The target is the nuclear transport factor 2B-like protein of Rhodamnia argentea.

Target sequence: MTTIDGEIMDVHAVAKQFVENFYRTFDANIVDLANLYEEDALLILDGRRIQGKEGILAELTSLPFEQCEHHIATISCLRLGWLLVCVHGDIRLDGKEDALPFTQTFSLTPAPQGSFYIAVDVFLMNDHW

Starting binder sequence: NSDEKYRRPIRNYLKGLKLILRETGKEKEYADTFERGVENIKAAGYDPDTDKISADEFFRLFQ

In silico complex, binder last:
């Protein structure tokens, strides 16, 4: 456990709360995800670069599925002066039985009231860069 | 030991971290940290070019 600047932070609990909120929002109402991204955030979607909050929202709302269900298997985090969160899990699209494995890594910056904004979001479903 | 199905190529974690450092303007500031992490990975017995690792273990080696 590391004490930093006299402030107590359970980084694993913070990461878990962020991740659960992100995927709950994604699966329930993807348009609301825009509120989690910084204005100049970057999304890497299997190697495609989408720059800016508005572009990210447009990309997410144009994804080719009607229903999405994320199942989170692991949440890993690292604090290096800011917060990195890596998620492994799988996704079911449109009620299909085949679960698709994914890895998603977030670079998070502090936001008001102890929440976080996404500065960089790297999503990999396949090993494509 | 963690589940084998959640181990990913070390090169993918390194590429992702390096991309994040570059895009957030932190590459110079964290250059030594990145290099130490790579050295920790090698010291732990991993080959960064060919081996897979869990995200927890990758992050532990970068602390």
């Amino acid at each position: 456990m590391t004490t930093i600047d006299g402030e107590i932070m359970d980084v694993h609990a913070v990461a878990k709360q962020f991740v659960e909120n992100f995927y709950r929002t994604f699966d329930a109402n993807i348009v609301d995800l825009a509120n989690l991204y910084e204005e100049d955030a970057l999304l890497i979607l299997d190697g495609r670069r989408i720059q800016g909050k508005e572009g990210i929202l447009a990309e997410l709302t144009s994804l080719p599925f009607e229903q999405c269900e994320h199942h989170i298997a692991t949440i890993s985090c690292l604090r290096l002066g800011w917060l990195l969160v890596c998620v492994h899990g799988d996704i079911r699209l449109d009620g299909k039985e085949d679960a698709l494995p994914f890895t998603q890594t977030f670079s998070l910056t502090p936001a008001p009231q102890g929440s976080f904004y996404i500065a960089v979001d790297v999503f990999l479903m396949n090993d494509h860069w | 030991n963690s589940d084998e199905k959640y181990r990913r190529p070390i090169r993918n974690y390194l590429k992702g971290l390096k991309l994040i450092l570059r895009e957030t303007g932190k590459e110079k500031e964290y250059a030594d940290t990145f290099e130490r992490g790579v050295e920790n990975i090698k010291a732990a017995g991993y080959d960064p070019d060919t081996d897979k690792i869990s995200a927890d273990e990758f992050f532990r080696l970068f602390q």

Every structure and outcome described here is a computed view of the interface, and none is a laboratory measurement.

The first round concerns isoleucine in place of Gly16, in the binder's first helix. The replacement is predicted to help binding. Glycine, which has no side chain, only grazes the target's Trp129, whereas isoleucine rests against that ring and against Thr105 and Val122 on the target's strands. The binder's Ile20 gives up its own contact with Val122. The likely source of the gain is that a branched hydrocarbon covers a largely nonpolar patch that glycine leaves open, although removing a flexible glycine may also steady the helix. Ile16 is carried forward into the parent sequence, the best design so far, on which each new replacement is made.

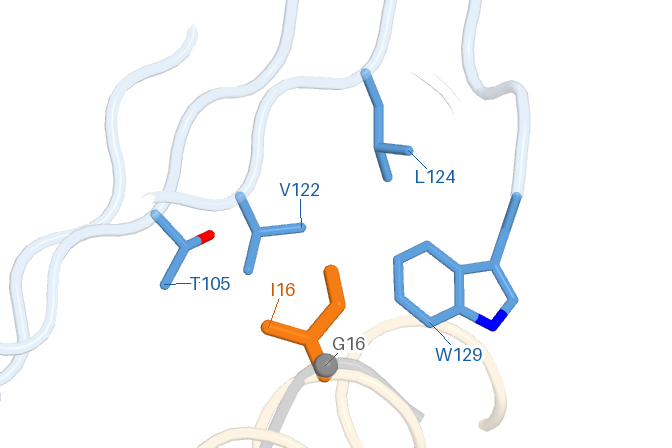
Isoleucine in place of Gly16 beside the target's Thr105, Val122, Leu124 and Trp129, with the old residue in gray, the new one in orange and the target's residues in blue. In every panel, a dashed line is a polar contact in that particular model; the discussion ignores those that don't recur across predictions.

The next round examines arginine in place of Tyr13, also in the binder's first helix, and the prediction is enhanced binding. Both side chains form a hydrogen bond with the target's His88. Elsewhere, the binder's Lys5 loses a salt bridge to the target's Asp90, and the binder's Tyr6 loses both a hydrogen bond to that aspartate and its contact with the neighboring Gly89. These contacts do not explain the improvement, though the more flexible arginine may reach the histidine with less strain. Arg13 joins Ile16 in the parent sequence.

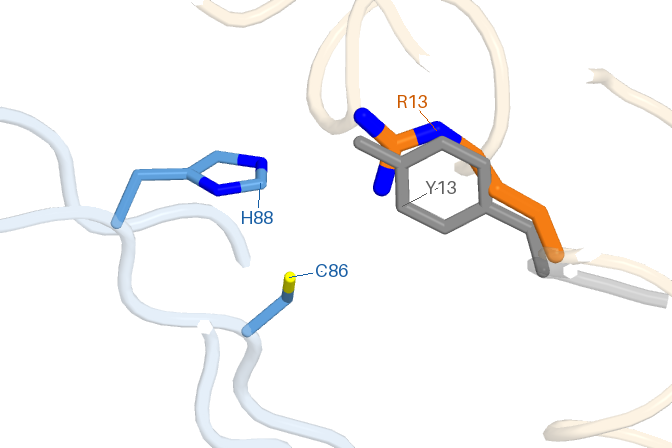
Arginine in place of Tyr13, shown with the target's Cys86 and His88.

Should the binder carry lysine in place of Leu21, its affinity for the target is expected to fall. The leucine extends from the first helix to lie against Trp82, in a loop of the target, while lysine finds no lasting partner. A compact nonpolar side chain suits the broad indole ring, and exchanging it for a flexible, charged one that prefers water plausibly forfeits that packing. The parent sequence keeps Leu21.

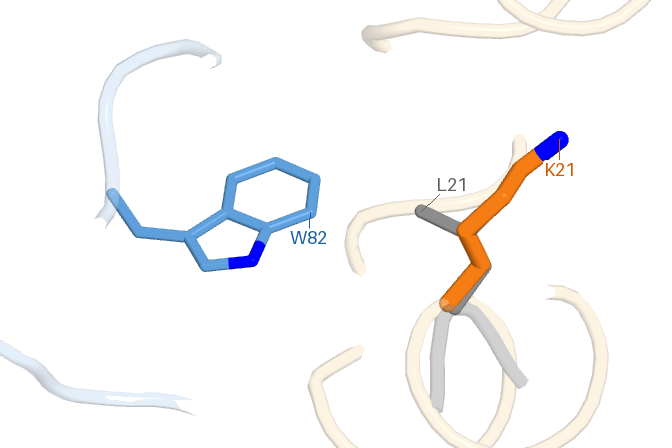
Lysine in place of Leu21, shown with the target's Trp82.

The predicted affinity conferred by leucine in place of the binder's Ile10 roughly equals that of the parent sequence. Neither isomer makes a persistent contact with the target from this site in the first helix, and the two are alike in size and hydrophobicity. The binder's Arg8 ceases to pack against the target's Asp127, at no evident cost. The replacement is not adopted.

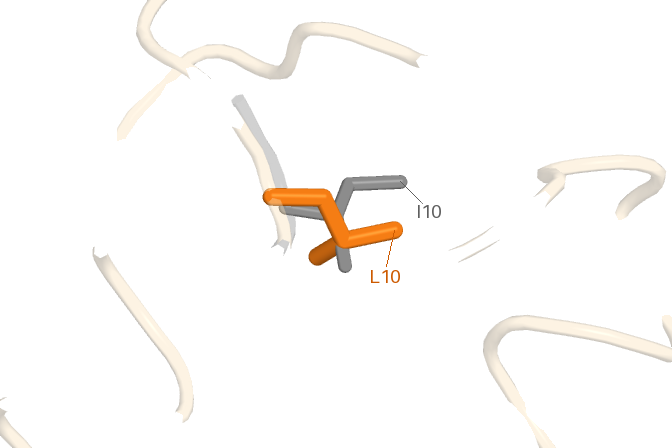
Leucine in place of Ile10, with no target residue near enough to be drawn.

Consider next glutamate in place of Leu17, in the binder's first helix. It is predicted to hurt binding. Either side chain only brushes the target's Leu84. Elsewhere, the binder's Tyr6 gains contact with the target's Gly89, its Arg8 gains a hydrogen bond to the target's Thr103, and its Pro9 takes over from Arg8 in packing against the target's Asp127. None of this obviously accounts for the decline. A reasonable inference is that a carboxylate is poorly solvated near the target's Leu78, Leu80 and Leu84, or that the leucine supports the binder's own fold. Leu17 stays.

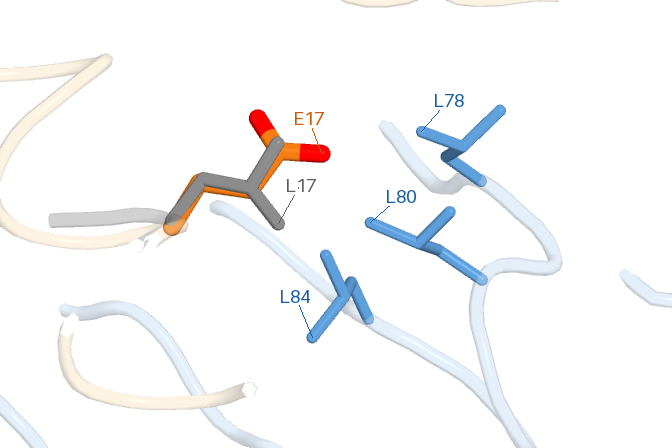
Glutamate in place of Leu17, shown with the target's Leu78, Leu80 and Leu84.

For methionine in place of the binder's Asn1, the prediction is essentially no effect on binding. The position lies in the loop at the amino terminus, and neither residue settles against the target. A more hydrophobic side chain presumably offers little where it has no surface to cover, and the parent sequence retains Asn1.

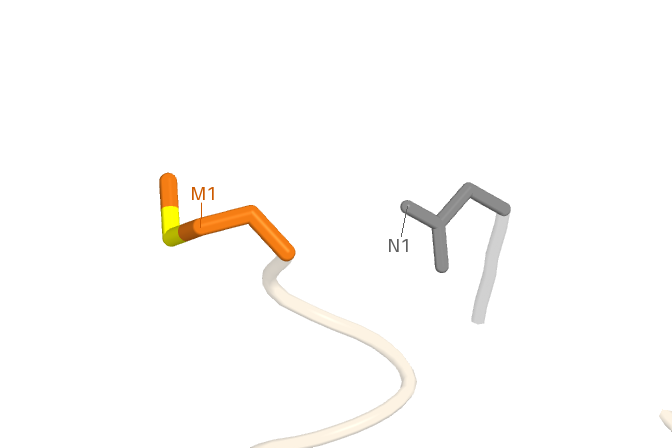
Methionine in place of Asn1, with the earlier binder superimposed on the new pose and no target residue near enough to be drawn.

If the binder carries glutamine in place of Ala55, in its third helix, its modelled affinity holds about steady. Alanine sits against the target's Cys86, and the longer glutamine keeps that contact while also reaching Ser76. At the same time, the binder's Asp56 loses its backbone hydrogen bond to that serine, its Arg8 stops packing against the target's His88, and its Ile20 exchanges the target's Val120 for Thr105. The gains and losses may simply offset one another. Ala55 is retained.

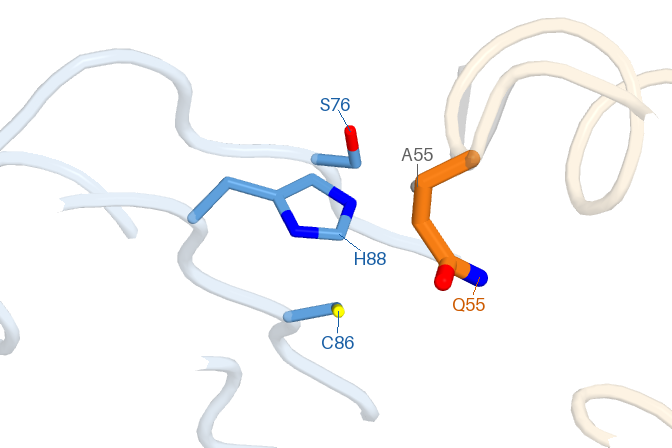
Glutamine in place of Ala55, shown with the target's Ser76, Cys86 and His88.

The computed affinity with asparagine in place of the binder's Asp56 is about that of the parent sequence. From the third helix, both residues hydrogen-bond to the target's Ser76 through backbone and side chain alike. A serine hydroxyl can pair with a neutral amide as well as with a carboxylate, which suggests that the negative charge is dispensable here. The parent sequence is left as it is.

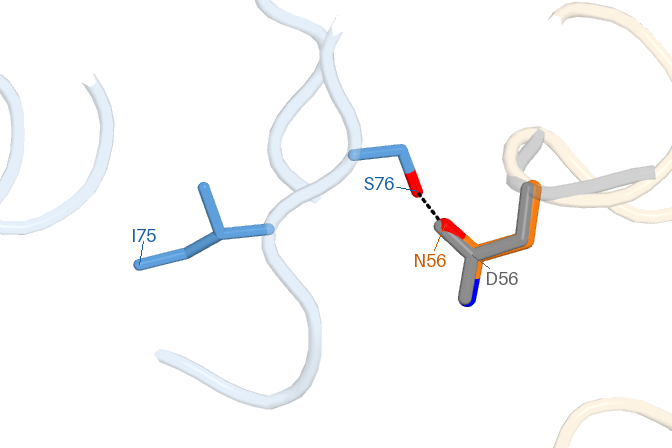
Asparagine in place of Asp56, shown with the target's Ile75 and Ser76.

The following round turns to asparagine in place of Arg8, in the loop preceding the binder's first helix. It makes no appreciable difference to predicted binding. Arginine lies against the target's His88 and Asp127 and forms a salt bridge with the latter. The shorter asparagine surrenders these contacts and hydrogen-bonds to the target's Thr103, while the binder's Ile16 recovers a contact with the target's Val122 that is absent from the current parent's model. Either the salt bridge contributes little or the new contacts compensate for it. Arg8 remains.

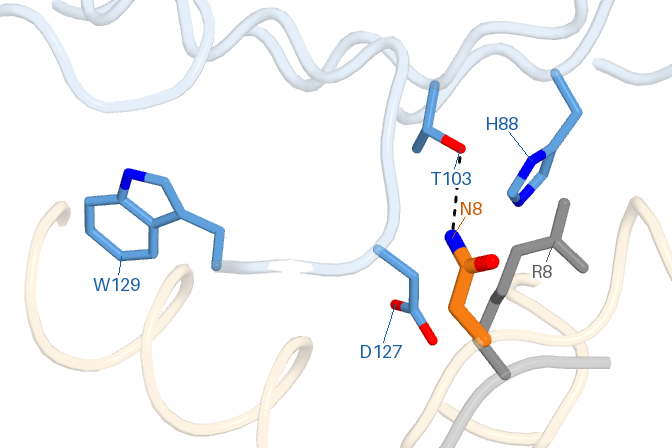
Asparagine in place of Arg8, shown with the target's His88, Thr103, Asp127 and Trp129.

With lysine in place of the binder's Arg8, the predicted result is binding much as before. Lysine preserves the positive charge, the packing against the target's His88 and Asp127, and the salt bridge. In addition, the binder's Tyr6 meets the target's Gly89, and its Asn12 forms a hydrogen bond to the backbone of the target's Asp127. Since arginine, lysine and asparagine fare alike, the position seems to accept polar side chains with or without a positive charge. Lysine is not carried forward.

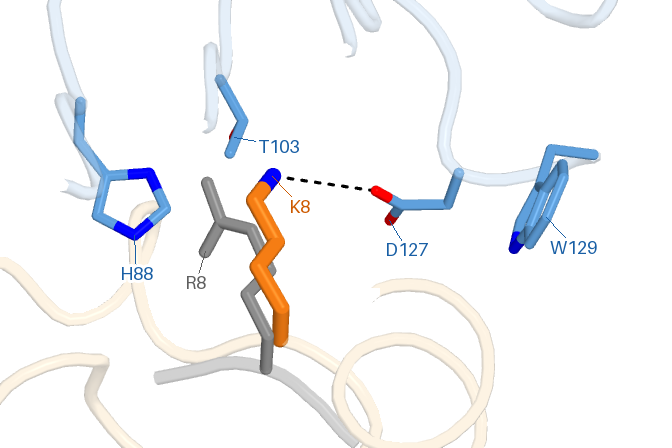
Lysine in place of Arg8, shown with the target's His88, Thr103, Asp127 and Trp129.

Should the binder carry tyrosine in place of Leu21, its affinity is predicted to drop. Tyrosine maintains the contact with the target's Trp82 and adds one with Leu80 in the same loop, and the binder's Ile20 picks up the target's Thr105. The contacts alone therefore do not explain the result. As lysine is also unfavorable here, the site may prefer a moderately sized, wholly nonpolar side chain, with the bulk or the hydroxyl of tyrosine proving awkward to accommodate. Leu21 is again retained.

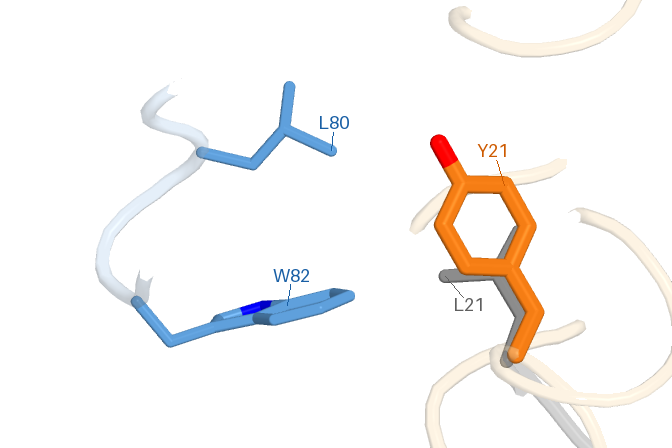
Tyrosine in place of Leu21, shown with the target's Leu80 and Trp82.

The affinity expected from phenylalanine in place of the binder's Tyr6 approximately matches that of the parent sequence. Both rings project from the amino-terminal loop onto the target's Ala73, Thr74 and His88. The replacement removes only the hydroxyl, so whatever this position contributes probably comes from the aromatic ring. Tyr6 stays in the parent sequence.

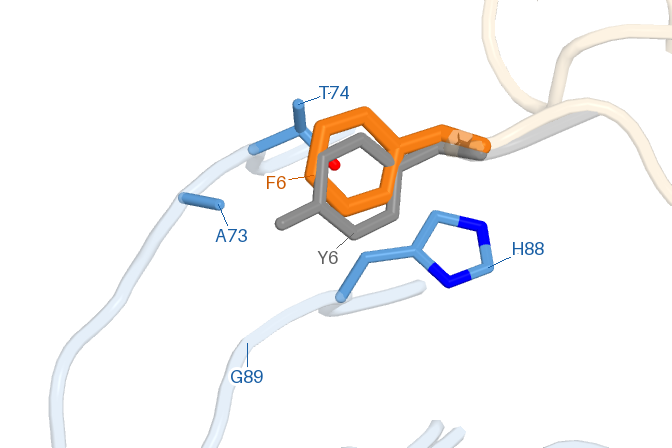
Phenylalanine in place of Tyr6, shown with the target's Ala73, Thr74, His88 and Gly89.

Consider now arginine in place of Glu23, in the binder's first helix. It leaves predicted binding essentially unchanged. Glutamate rests against the target's Leu42 and forms a salt bridge with Arg49. Arginine keeps the Leu42 contact and brings a like charge close to Arg49, but it also reaches the target's Val120 and hydrogen-bonds to Gln51 and the backbone of Asp40. The binder's Tyr6 and Asn12 gain hydrogen bonds involving backbone atoms with the target's His88 and Asp127, respectively, and its Ile16 touches the target's Val122. These additions may balance the exchange of attraction for repulsion. Glu23 is kept.

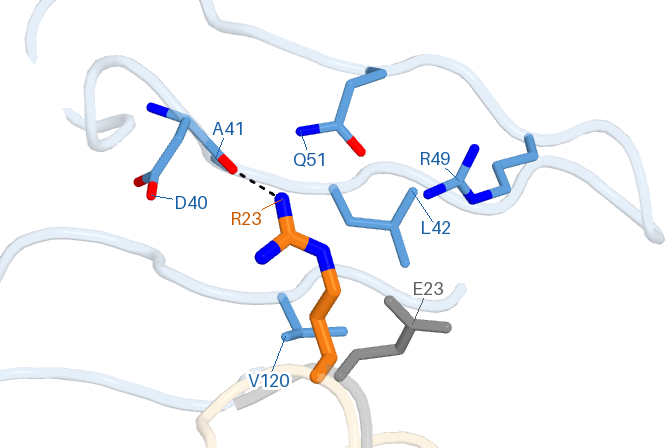
Arginine in place of Glu23, shown with the target's Asp40, Ala41, Leu42, Arg49, Gln51 and Val120.

Another round examines isoleucine in place of the binder's Gln63, and the prediction is no real change in binding. This carboxy-terminal residue makes only glancing contact with the target's Leu78, whichever side chain it bears. Isoleucine is chemically suited to a leucine neighbor, but a chain end is probably too loosely held to exploit the match. The replacement is set aside.

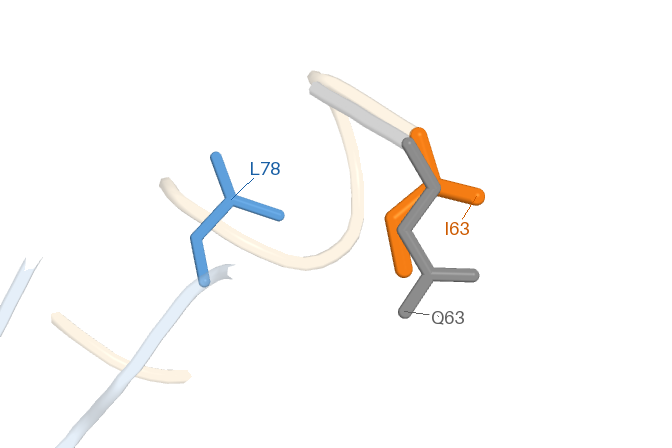
Isoleucine in place of Gln63, shown with the target's Leu78.

If the binder carries threonine in place of Asp56, its affinity is expected to stay about level. Threonine, which offers a hydroxyl, preserves the backbone and side-chain hydrogen bonding to the target's Ser76. Farther away, the binder's Asn12 leaves the target's Trp129 and bonds to the backbone of Asp127, and the binder's Ile16 meets the target's Val122. Aspartate, asparagine and threonine thus appear interchangeable, plausibly because each is a small polar partner for the serine. Asp56 remains.

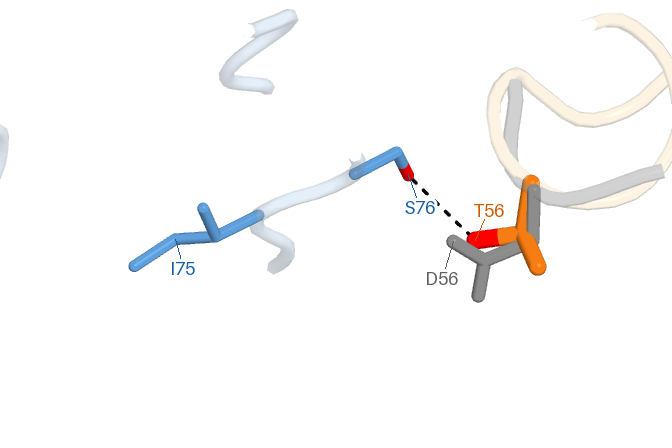
Threonine in place of Asp56, shown with the target's Ile75 and Ser76.

The modelled affinity conferred by glutamate in place of the binder's Asn12 is on a par with that of the parent sequence. In the first helix, asparagine leans on the target's Trp129, whereas glutamate lies against Leu124, and the binder's Ile16 again picks up the target's Val122. One modest contact seems to substitute for another, and the added charge forms no salt bridge. Asn12 is retained.

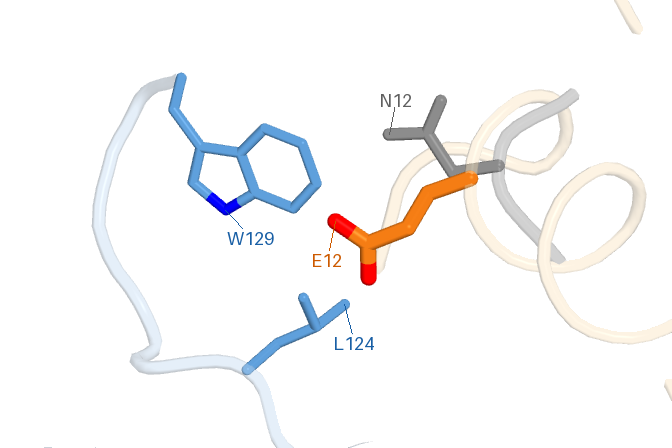
Glutamate in place of Asn12, shown with the target's Leu124 and Trp129.

Attention turns to leucine in place of the binder's Arg13. It is predicted to weaken binding. Arginine hydrogen-bonds to the target's His88, but the leucine side chain has no polar group and makes no sustained contact with the target. The binder's Tyr6, Arg8 and Asn12 gain hydrogen bonds to the target's His88, Thr103 and Asp127 backbone, respectively, while Arg8 and Asn12 lose their packing against the target's Asp127 and Trp129. Since tyrosine and arginine both engage His88, losing that bond is a plausible cause, although the bond alone cannot explain why arginine surpasses tyrosine. Arg13 is kept.

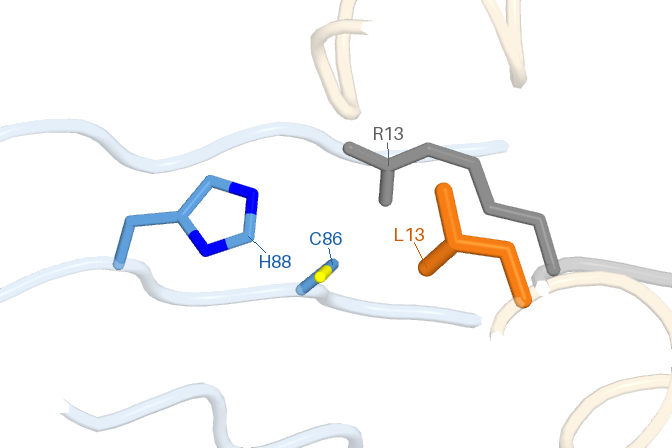
Leucine in place of Arg13, shown with the target's Cys86 and His88.

The best design overall carries isoleucine in place of Gly16 and arginine in place of Tyr13. It is predicted to bind far better than the starting design, and its interface is modelled with confidence.

Final binder sequence: NSDEKYRRPIRNRLKILKLILRETGKEKEYADTFERGVENIKAAGYDPDTDKISADEFFRLFQ

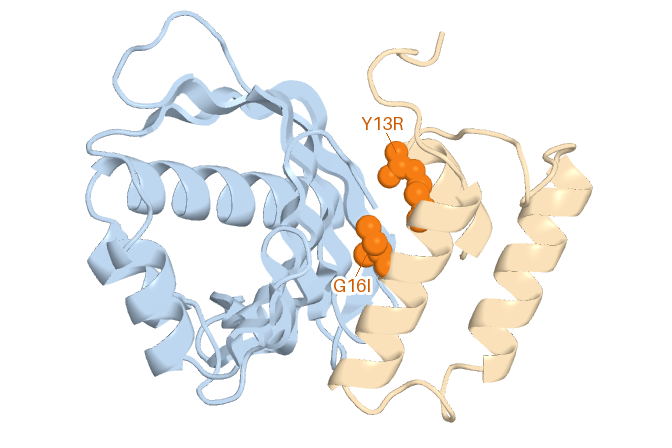
The whole final complex, with the target in pale blue, the binder in pale orange and the side chains that differ from the starting design as orange spheres.

Taken together, the predictions favor a binder that covers the target's strands and adjoining loops with well-fitted nonpolar side chains and supplies polar partners for the target's His88 and Ser76. The clearest preferences lie in the binder's first helix: arginine at position 13 to reach His88, a hydrophobic residue such as isoleucine at 16 against the target's Thr105 and Trp129, and leucines at 17 and 21 near the target's Leu84 and Trp82. The binder's Leu19, Ile20, Lys26, Tyr30 and Phe59 extend the modelled interface over target residues that include Ile44, Leu78, Leu80, Trp82, Cys86 and Val120, although no round tests them directly.

Other binder positions are predicted to be more permissive. Position 6 accepts tyrosine or phenylalanine, 55 accepts alanine or glutamine, and 56 accepts small hydrogen-bonding side chains. Positions 8, 12 and 23 tolerate the polar alternatives tried, even at the expense of a salt bridge, and the replacements at position 10 and the termini bring no gain. The predictions argue against leaving position 16 as glycine, placing leucine at 13, introducing glutamate at 17, or putting lysine or tyrosine at 21. They also caution against treating additional contacts as evidence of improvement, since tyrosine at 21 touches more of the target and is still predicted to bind less well.